Q: The target is a Sigma-70 family RNA polymerase sigma factor from Actinomycetes: MTTDADQRFLVLRAQDGDVGAFEKLVDLHQGRLFRIAYMVLRDRSDAEDVVQEALLTAWRRLHLLSDPDAFSGWVSTIASRAAIDVTRRNERRATDATTNDDIDLSHSSDSVGSSAGSGREQSQDSADSAMVNAQMEALAGILQTLSPEQRTCWVLREIDGMSYREIAVIVDATESTVRGRIARARTQIVERMKEWR

The starting design is an 80-residue minibinder: MSEEERKLIEKARRMKRFGIKQLRRVLREARRKLSPEDAEKVRKEVEEAIRELRKAPPDEDLKGMIVRAIKKIREEVRRR

The predicted pose of the binder on its target:
């Protein structure tokens, strides 16, 4: 079991060039980062890409982290920004390929452009299955019924524990907007959870 | 050799080992996502990046080399 003090020392050693310490930080965080990215994207391949990009960016920029205790929040911010970029690319692609009505209909099944490349083909890829479980899949399904903006804000707040101010910077919105998105998301999630039972 | 040189060489060796591991992970990802033909193109790029990394002197910007190579190859995997 790794404590906060142990993580602080791993960060300090990694900043000093100990790549083995950084590998341990990867082991500690990649599962959590994948969960966050998957909850936002509901696409295993995109979530894997987001996590790898975030960890490589963190490795490159680790010397810029002034407070080693902030590593967890810092790397989550990097991953969250990467996930949002993917969401925006997917939204643009969906707008180009479909009418506005089709965009809304396809999101609850998590398959923007779902017939092309079918998300169902990925259900049997067991290489990364240990990082996705039935509870996470059910929640991810409910989250996909939300707008991308509501889902992203909710995930960052409730799964990653970010402050409203931090989320506002990441999603490029006001704190007031973030609060509203999260409040609406909570209401819809509670309602969906009753139906899911 | 001096203690400082020994530490530099050992740090470089660890960095190269880590970089090679990450490059091979990218190849495994490509094999899952791409056709055998496209995955073979990625394999060749990964092996070239590994060769360049192994040849690099210990005081080279190894971290930058690794990051640039992985980003380039992953972008190609995404485009395919």
């Amino acid at each position: 079991m790794t404590t906060d003090a142990d993580q602080r020392f791993l960060v300090l050693r990694a900043q000093d060039g100990d790549v083995g310490a950084f590998e341990k930080l990867v082991d500690l965080h990649q599962g959590r980062l994948f969960r966050i990215a998957y909850m936002v994207l509901r696409d295993r391949s995109d979530a894997e890409d987001v996590v790898q990009e975030a960890l490589l960016t963190a490795w490159r920029r680790l010397h810029l982290l002034s407070d080693p205790d902030a590593f967890s929040g810092w790397v989550s911010t990097i991953a969250s920004r990467a996930a949002i970029d993917v969401t925006r690319r997917n939204e643009r692609r969906a707008t180009d390929a479909t009418t506005n009505d089709d965009i809304d209909l396809s999101h609850s099944s998590d398959s923007v452009g779902s017939s092309a490349g079918s998300g169902r083909e990925q259900s049997q890829d067991s290489a990364d299955s240990a990082m996705v479980n039935a509870q996470m899949e059910a929640l991810a399904g409910i989250l996909q019924t939300l707008s991308p903006e509501q889902r992203t804000c909710w995930v960052l707040r409730e799964i990653d524990g970010m402050s409203y101010r931090e989320i506002a910077v990441i999603v490029d919105a006001t704190e007031s907007t973030v609060r509203g998105r999260i409040a609406r998301a909570r209401t819809q999630i509670v309602e969906r959870m009753k139906e899911w039972r | 050799m001096s203690e400082e040189e020994r530490k530099l060489i050992e740090k470089a060796r660890r960095m190269k080992r880590f970089g090679i591991k990450q490059l091979r992970r990218v190849l495994r990802e490509a094999r899952r996502k791409l056709s055998p033909e496209d995955a073979e193109k990625v394999r060749k790029e990964v092996e070239e990046a590994i060769r360049e990394l192994r040849k690099a002197p210990p005081d080279e910007d190894l971290k930058g080399m690794i990051v640039r190579a992985i980003k380039k190859i992953r972008e190609e995997v995404r485009r395919r």

How does it sit on the target?

A: All structures and outcomes here are predicted, not measured. The binder uses its first and third helices. Its Met15, Phe18, Lys63, Ile66 and Val67 gather around target Trp59, and its Ile70 rests against target Leu56. Binder Lys21, Arg32, Lys33 and Arg74 form salt bridges, while binder Glu29 lies near the like-charged target Asp49.

Q: The first round combines R74G and R78Q. What happens?

A: Binder Arg74 forms salt bridges with target Asp49 and Glu53, which binder Arg78 only grazes. The pair ranks lower, so the start remains the parent sequence. No reliable pose emerges, perhaps because positive charge is stripped from beside an acidic patch.

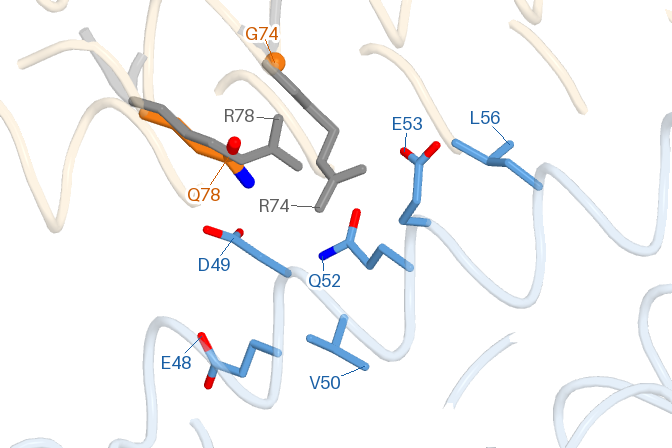
R74G and R78Q on the earlier pose near target Asp49 and Glu53, with old side chains gray, new ones orange and target residues blue. Throughout, dashed lines are the polar contacts of just the one model drawn; the description keeps to bonds found in a majority of the models.

Q: What about K63Y?

A: Binder Lys63 hydrogen-bonds to the backbone of target Trp59 and lies against Trp59 and Arg60. The prediction is about level, and the change is not kept. In a different pose, the tyrosine contacts target Leu56, Thr57 and Arg60 and hydrogen-bonds to Thr57, which may compensate.

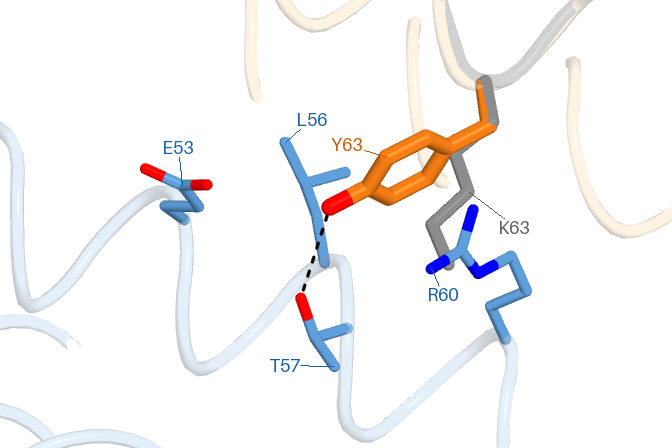
K63Y in the new pose, with target Leu56, Thr57 and Arg60.

Q: And R74G alone?

A: Besides its salt bridges, binder Arg74 hydrogen-bonds to the backbone of target Asp49. Glycine brings a predicted loss and no dependable pose, so this change is harmful even without R78Q.

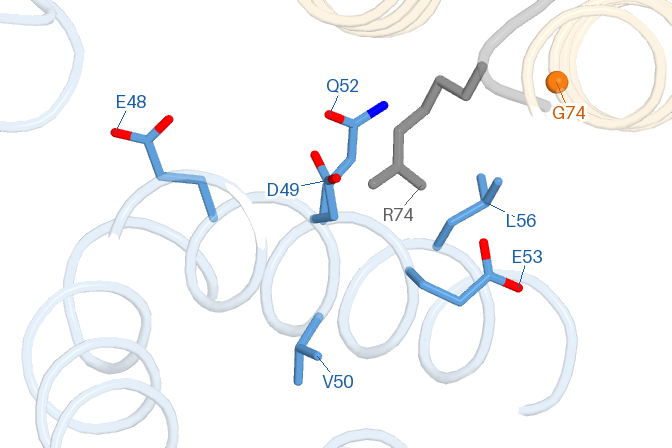
R74G beside target Asp49, Gln52 and Glu53.

Q: How does a bulkier replacement, R74F, fare?

A: It replaces the same arginine facing target Asp49 and Glu53, and it scores below the parent sequence, with its placement uncertain. Since neither glycine nor phenylalanine substitutes, charge and hydrogen bonding probably matter more than bulk.

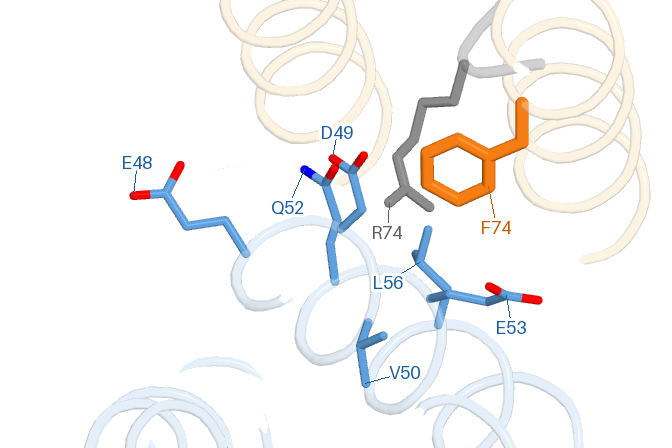
R74F beside target Asp49, Gln52 and Glu53.

Q: What comes of R25Q with I70V?

A: Binder Arg25 only brushes target Gln30 and Gln52, while binder Ile70 meets target Leu56. The variant comes out ahead in the prediction and becomes the parent sequence. Its Gln25 settles against target Gln52, and its Val70 still reaches Leu56. Binder Arg74 now leans on target Glu53 but loses its bonds to Asp49, and binder Arg32 loses its bridge to target Glu48. Neither change can be credited separately.

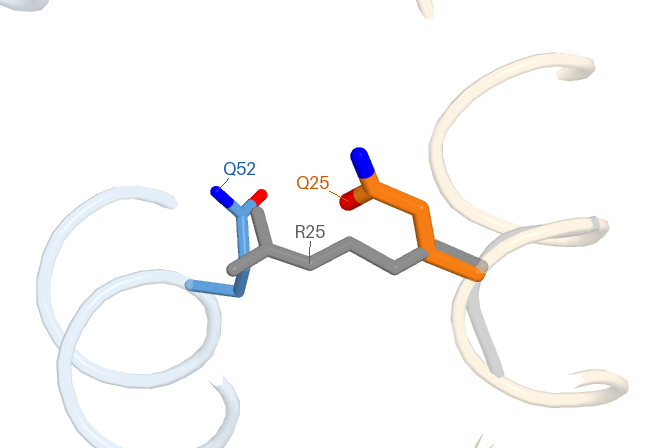
R25Q in the new pose, with target Gln52.

Q: What does I66T do?

A: Binder Ile66 sits against target Trp59. Threonine causes a large predicted loss, with no trustworthy pose. A smaller, polar side chain probably covers the indole ring poorly.

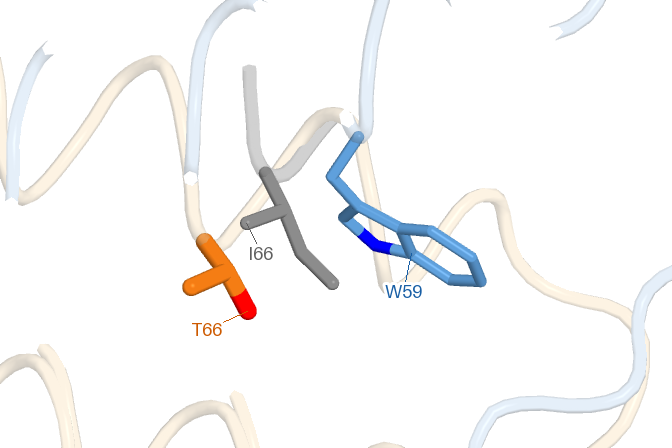
I66T next to target Trp59.

Q: How does K63Y behave in this parent sequence?

A: Binder Lys63 still contacts target Trp59 and Arg60, backbone hydrogen bond included. This time tyrosine ranks far lower and cannot be placed with confidence. The alternative pose seen earlier may be less accessible in this background.

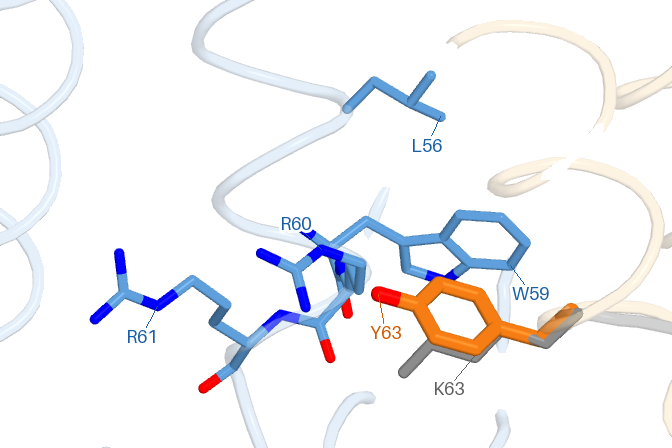
K63Y on the earlier pose, with target Trp59 and Arg60.

Q: And V67L?

A: Binder Val67 touches target Trp59 and Arg60. The predicted gain is large, and leucine is carried forward. It keeps both contacts, while binder Phe18 and Gln22 now reach target Leu56 and binder Lys63 leaves target Arg60. The longer side chain likely fills out the hydrophobic cluster better.

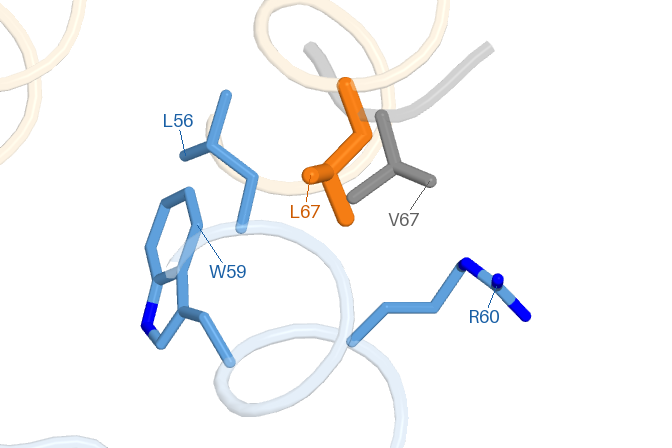
V67L among target Leu56, Trp59 and Arg60.

Q: The next round pairs K11H with K63R. How does it compare?

A: Binder Lys11 rests on target Gly17, and binder Lys63 holds target Trp59. The predicted effect is negative, so both lysines stay. The histidine hydrogen-bonds to the target backbone at Gly17, and the arginine does so at Trp59 and Arg60. These contacts do not explain the loss.

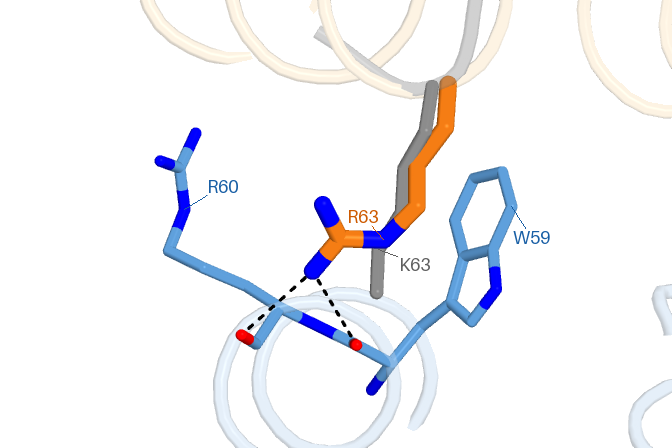
K63R with target Trp59 and Arg60.

Q: What about K63Y with binder Leu67 present?

A: Binder Lys63 lies against target Trp59 and bonds to its backbone. Tyrosine scores far below the parent sequence. The pose shifts, and the ring moves to target Leu56, Thr57 and Arg60, hydrogen-bonding to Thr57. The binder's first helix trades contacts too, losing a backbone hydrogen bond between its Gln22 and target Gln52. Tyrosine seems to pull the binder away from a better fit.

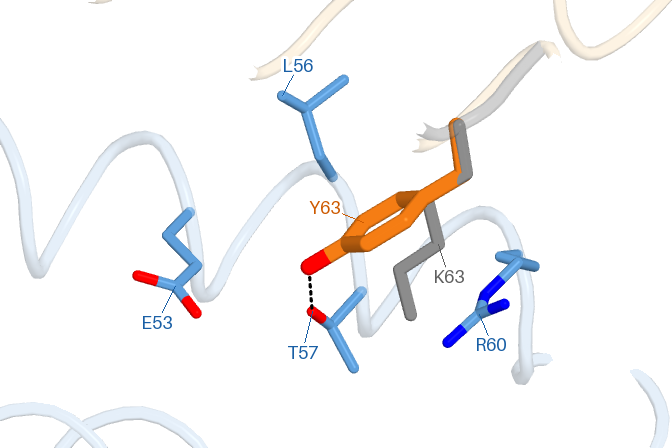
K63Y in the new pose, near target Leu56, Thr57 and Arg60.

Q: What follows from K33D?

A: Binder Lys33 forms a salt bridge with target Asp49. Reversing the charge comes out far behind in the prediction. The new aspartate sits close to Asp49, so repulsion presumably replaces attraction.

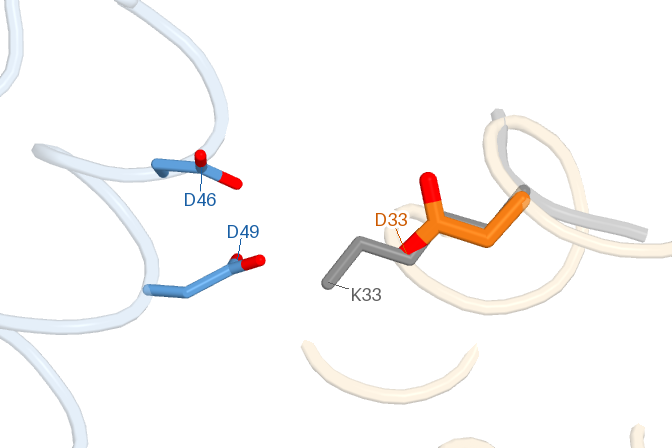
K33D with target Asp46 and Asp49.

Q: And Q22I together with Q25S?

A: Binder Gln22 hydrogen-bonds with target Gln52 and touches Leu56, while binder Gln25 lies against that same Gln52. The result is a large predicted loss. The isoleucine contacts target Leu56 and Trp59, and the serine bonds to Gln52. Salt bridges form elsewhere, but binder Phe18 and Val70 lose target Leu56. Losing that packing and the glutamine's hydrogen bonds may be responsible, though the two changes are not separated.

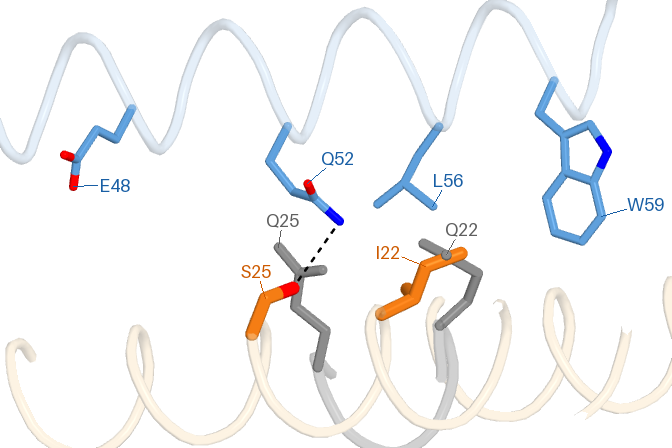
Q22I and Q25S with target Gln52, Leu56 and Trp59.

Q: How does E29H turn out?

A: Binder Glu29 presses against target Asp49, acid beside acid. Histidine ranks higher and joins the parent sequence. In a shifted pose, it hydrogen-bonds to the side chain and backbone of target Ser45 and still touches Asp49. Binder Arg32 and Lys33 exchange bridges with target Asp49 for new ones, the arginine to target Glu48 and the lysine to target Asp43 and Asp46. Relief of repulsion is a plausible cause.

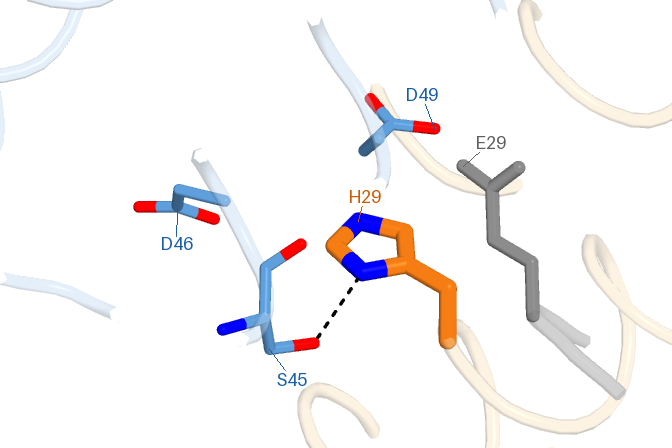
E29H with target Ser45, Asp46 and Asp49.

Q: What about M15L plus Q25E?

A: Binder Met15 contacts target Val19 and Trp59, and binder Gln25 contacts target Gln52. The predicted effect is neutral, so neither is adopted. Leucine preserves the methionine's contacts, probably through similar hydrophobic bulk, while glutamate hardly reaches Gln52.

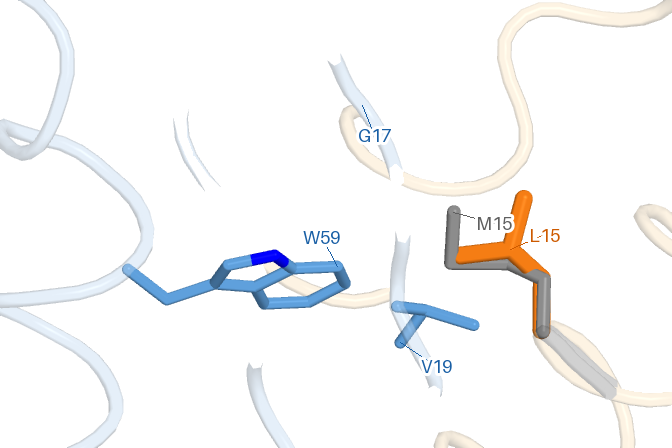
M15L with target Gly17, Val19 and Trp59.

Q: And Q25A with H29V?

A: Binder Gln25 meets target Gln52, and binder His29 engages target Ser45 and Asp49. The variant ranks about even, leaving the parent sequence in place. Both new side chains make only glancing contact, and nearby salt bridges rearrange. This suggests that E29H helped more by removing an acid than by adding hydrogen bonds.

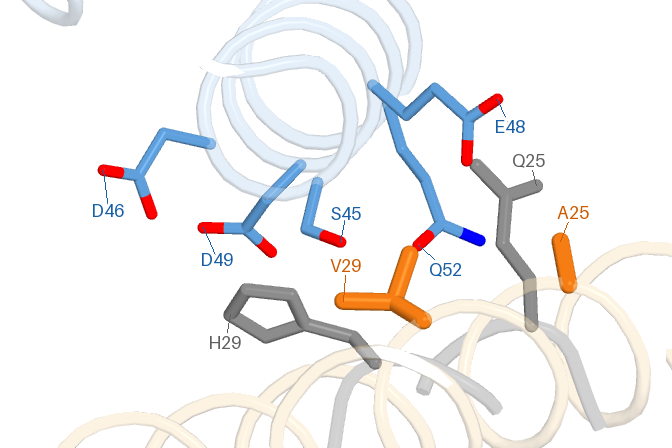
Q25A and H29V with target Ser45, Asp49 and Gln52.

Q: What does K11N do?

A: Binder Lys11 now only skims target Gly17. The prediction is essentially unchanged, and lysine stays. Asparagine sits loosely by target Gly17, Asp18 and Val19, apparently too peripheral to matter.

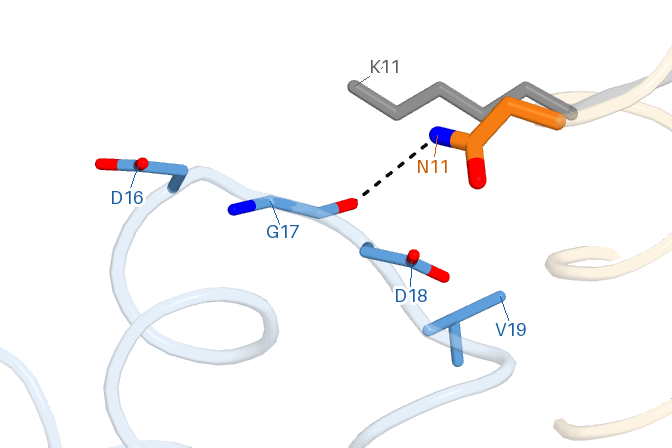
K11N near target Gly17, Asp18 and Val19.

Q: Which design ranks highest overall?

A: The one carrying R25Q, E29H, V67L and I70V, which scores far above the start and has a confidently predicted interface: MSEEERKLIEKARRMKRFGIKQLRQVLRHARRKLSPEDAEKVRKEVEEAIRELRKAPPDEDLKGMILRAVKKIREEVRRR

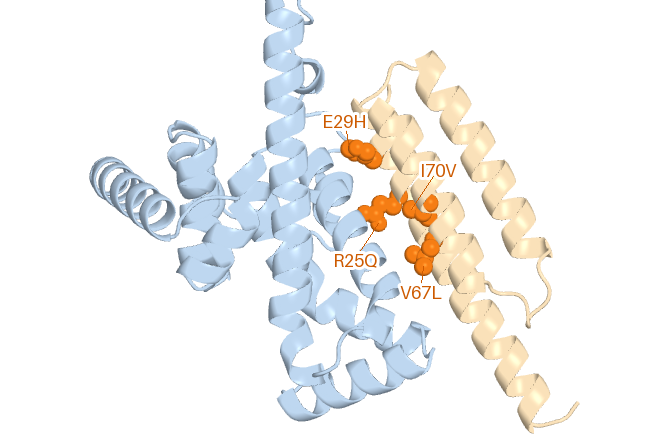
The final complex, with the target pale blue, the binder pale orange and side chains that differ from the start as orange spheres.

Q: What does this target want from a binder?

A: The predictions favor hydrophobic cover for target Trp59 and Leu56, supplied by binder Met15, Phe18, Ile66, Leu67 and Val70, with leucine clearly preferred to valine at 67. Beside that cluster, they favor binder Lys63 bonding to the backbone of target Trp59, and probably binder Gln22 bonding to target Gln52.

The target's acidic stretch from Asp43 to Glu53 suits positive side chains, especially binder Lys33 and Arg74, joined by Arg32 and Arg78. Binder position 29 appears to do better uncharged, while positions 11 and 25 look more tolerant.

The predictions argue against acids at binder positions 29 and 33, threonine at 66, removing the arginine at 74, and tyrosine at 63 in the higher-ranking backgrounds.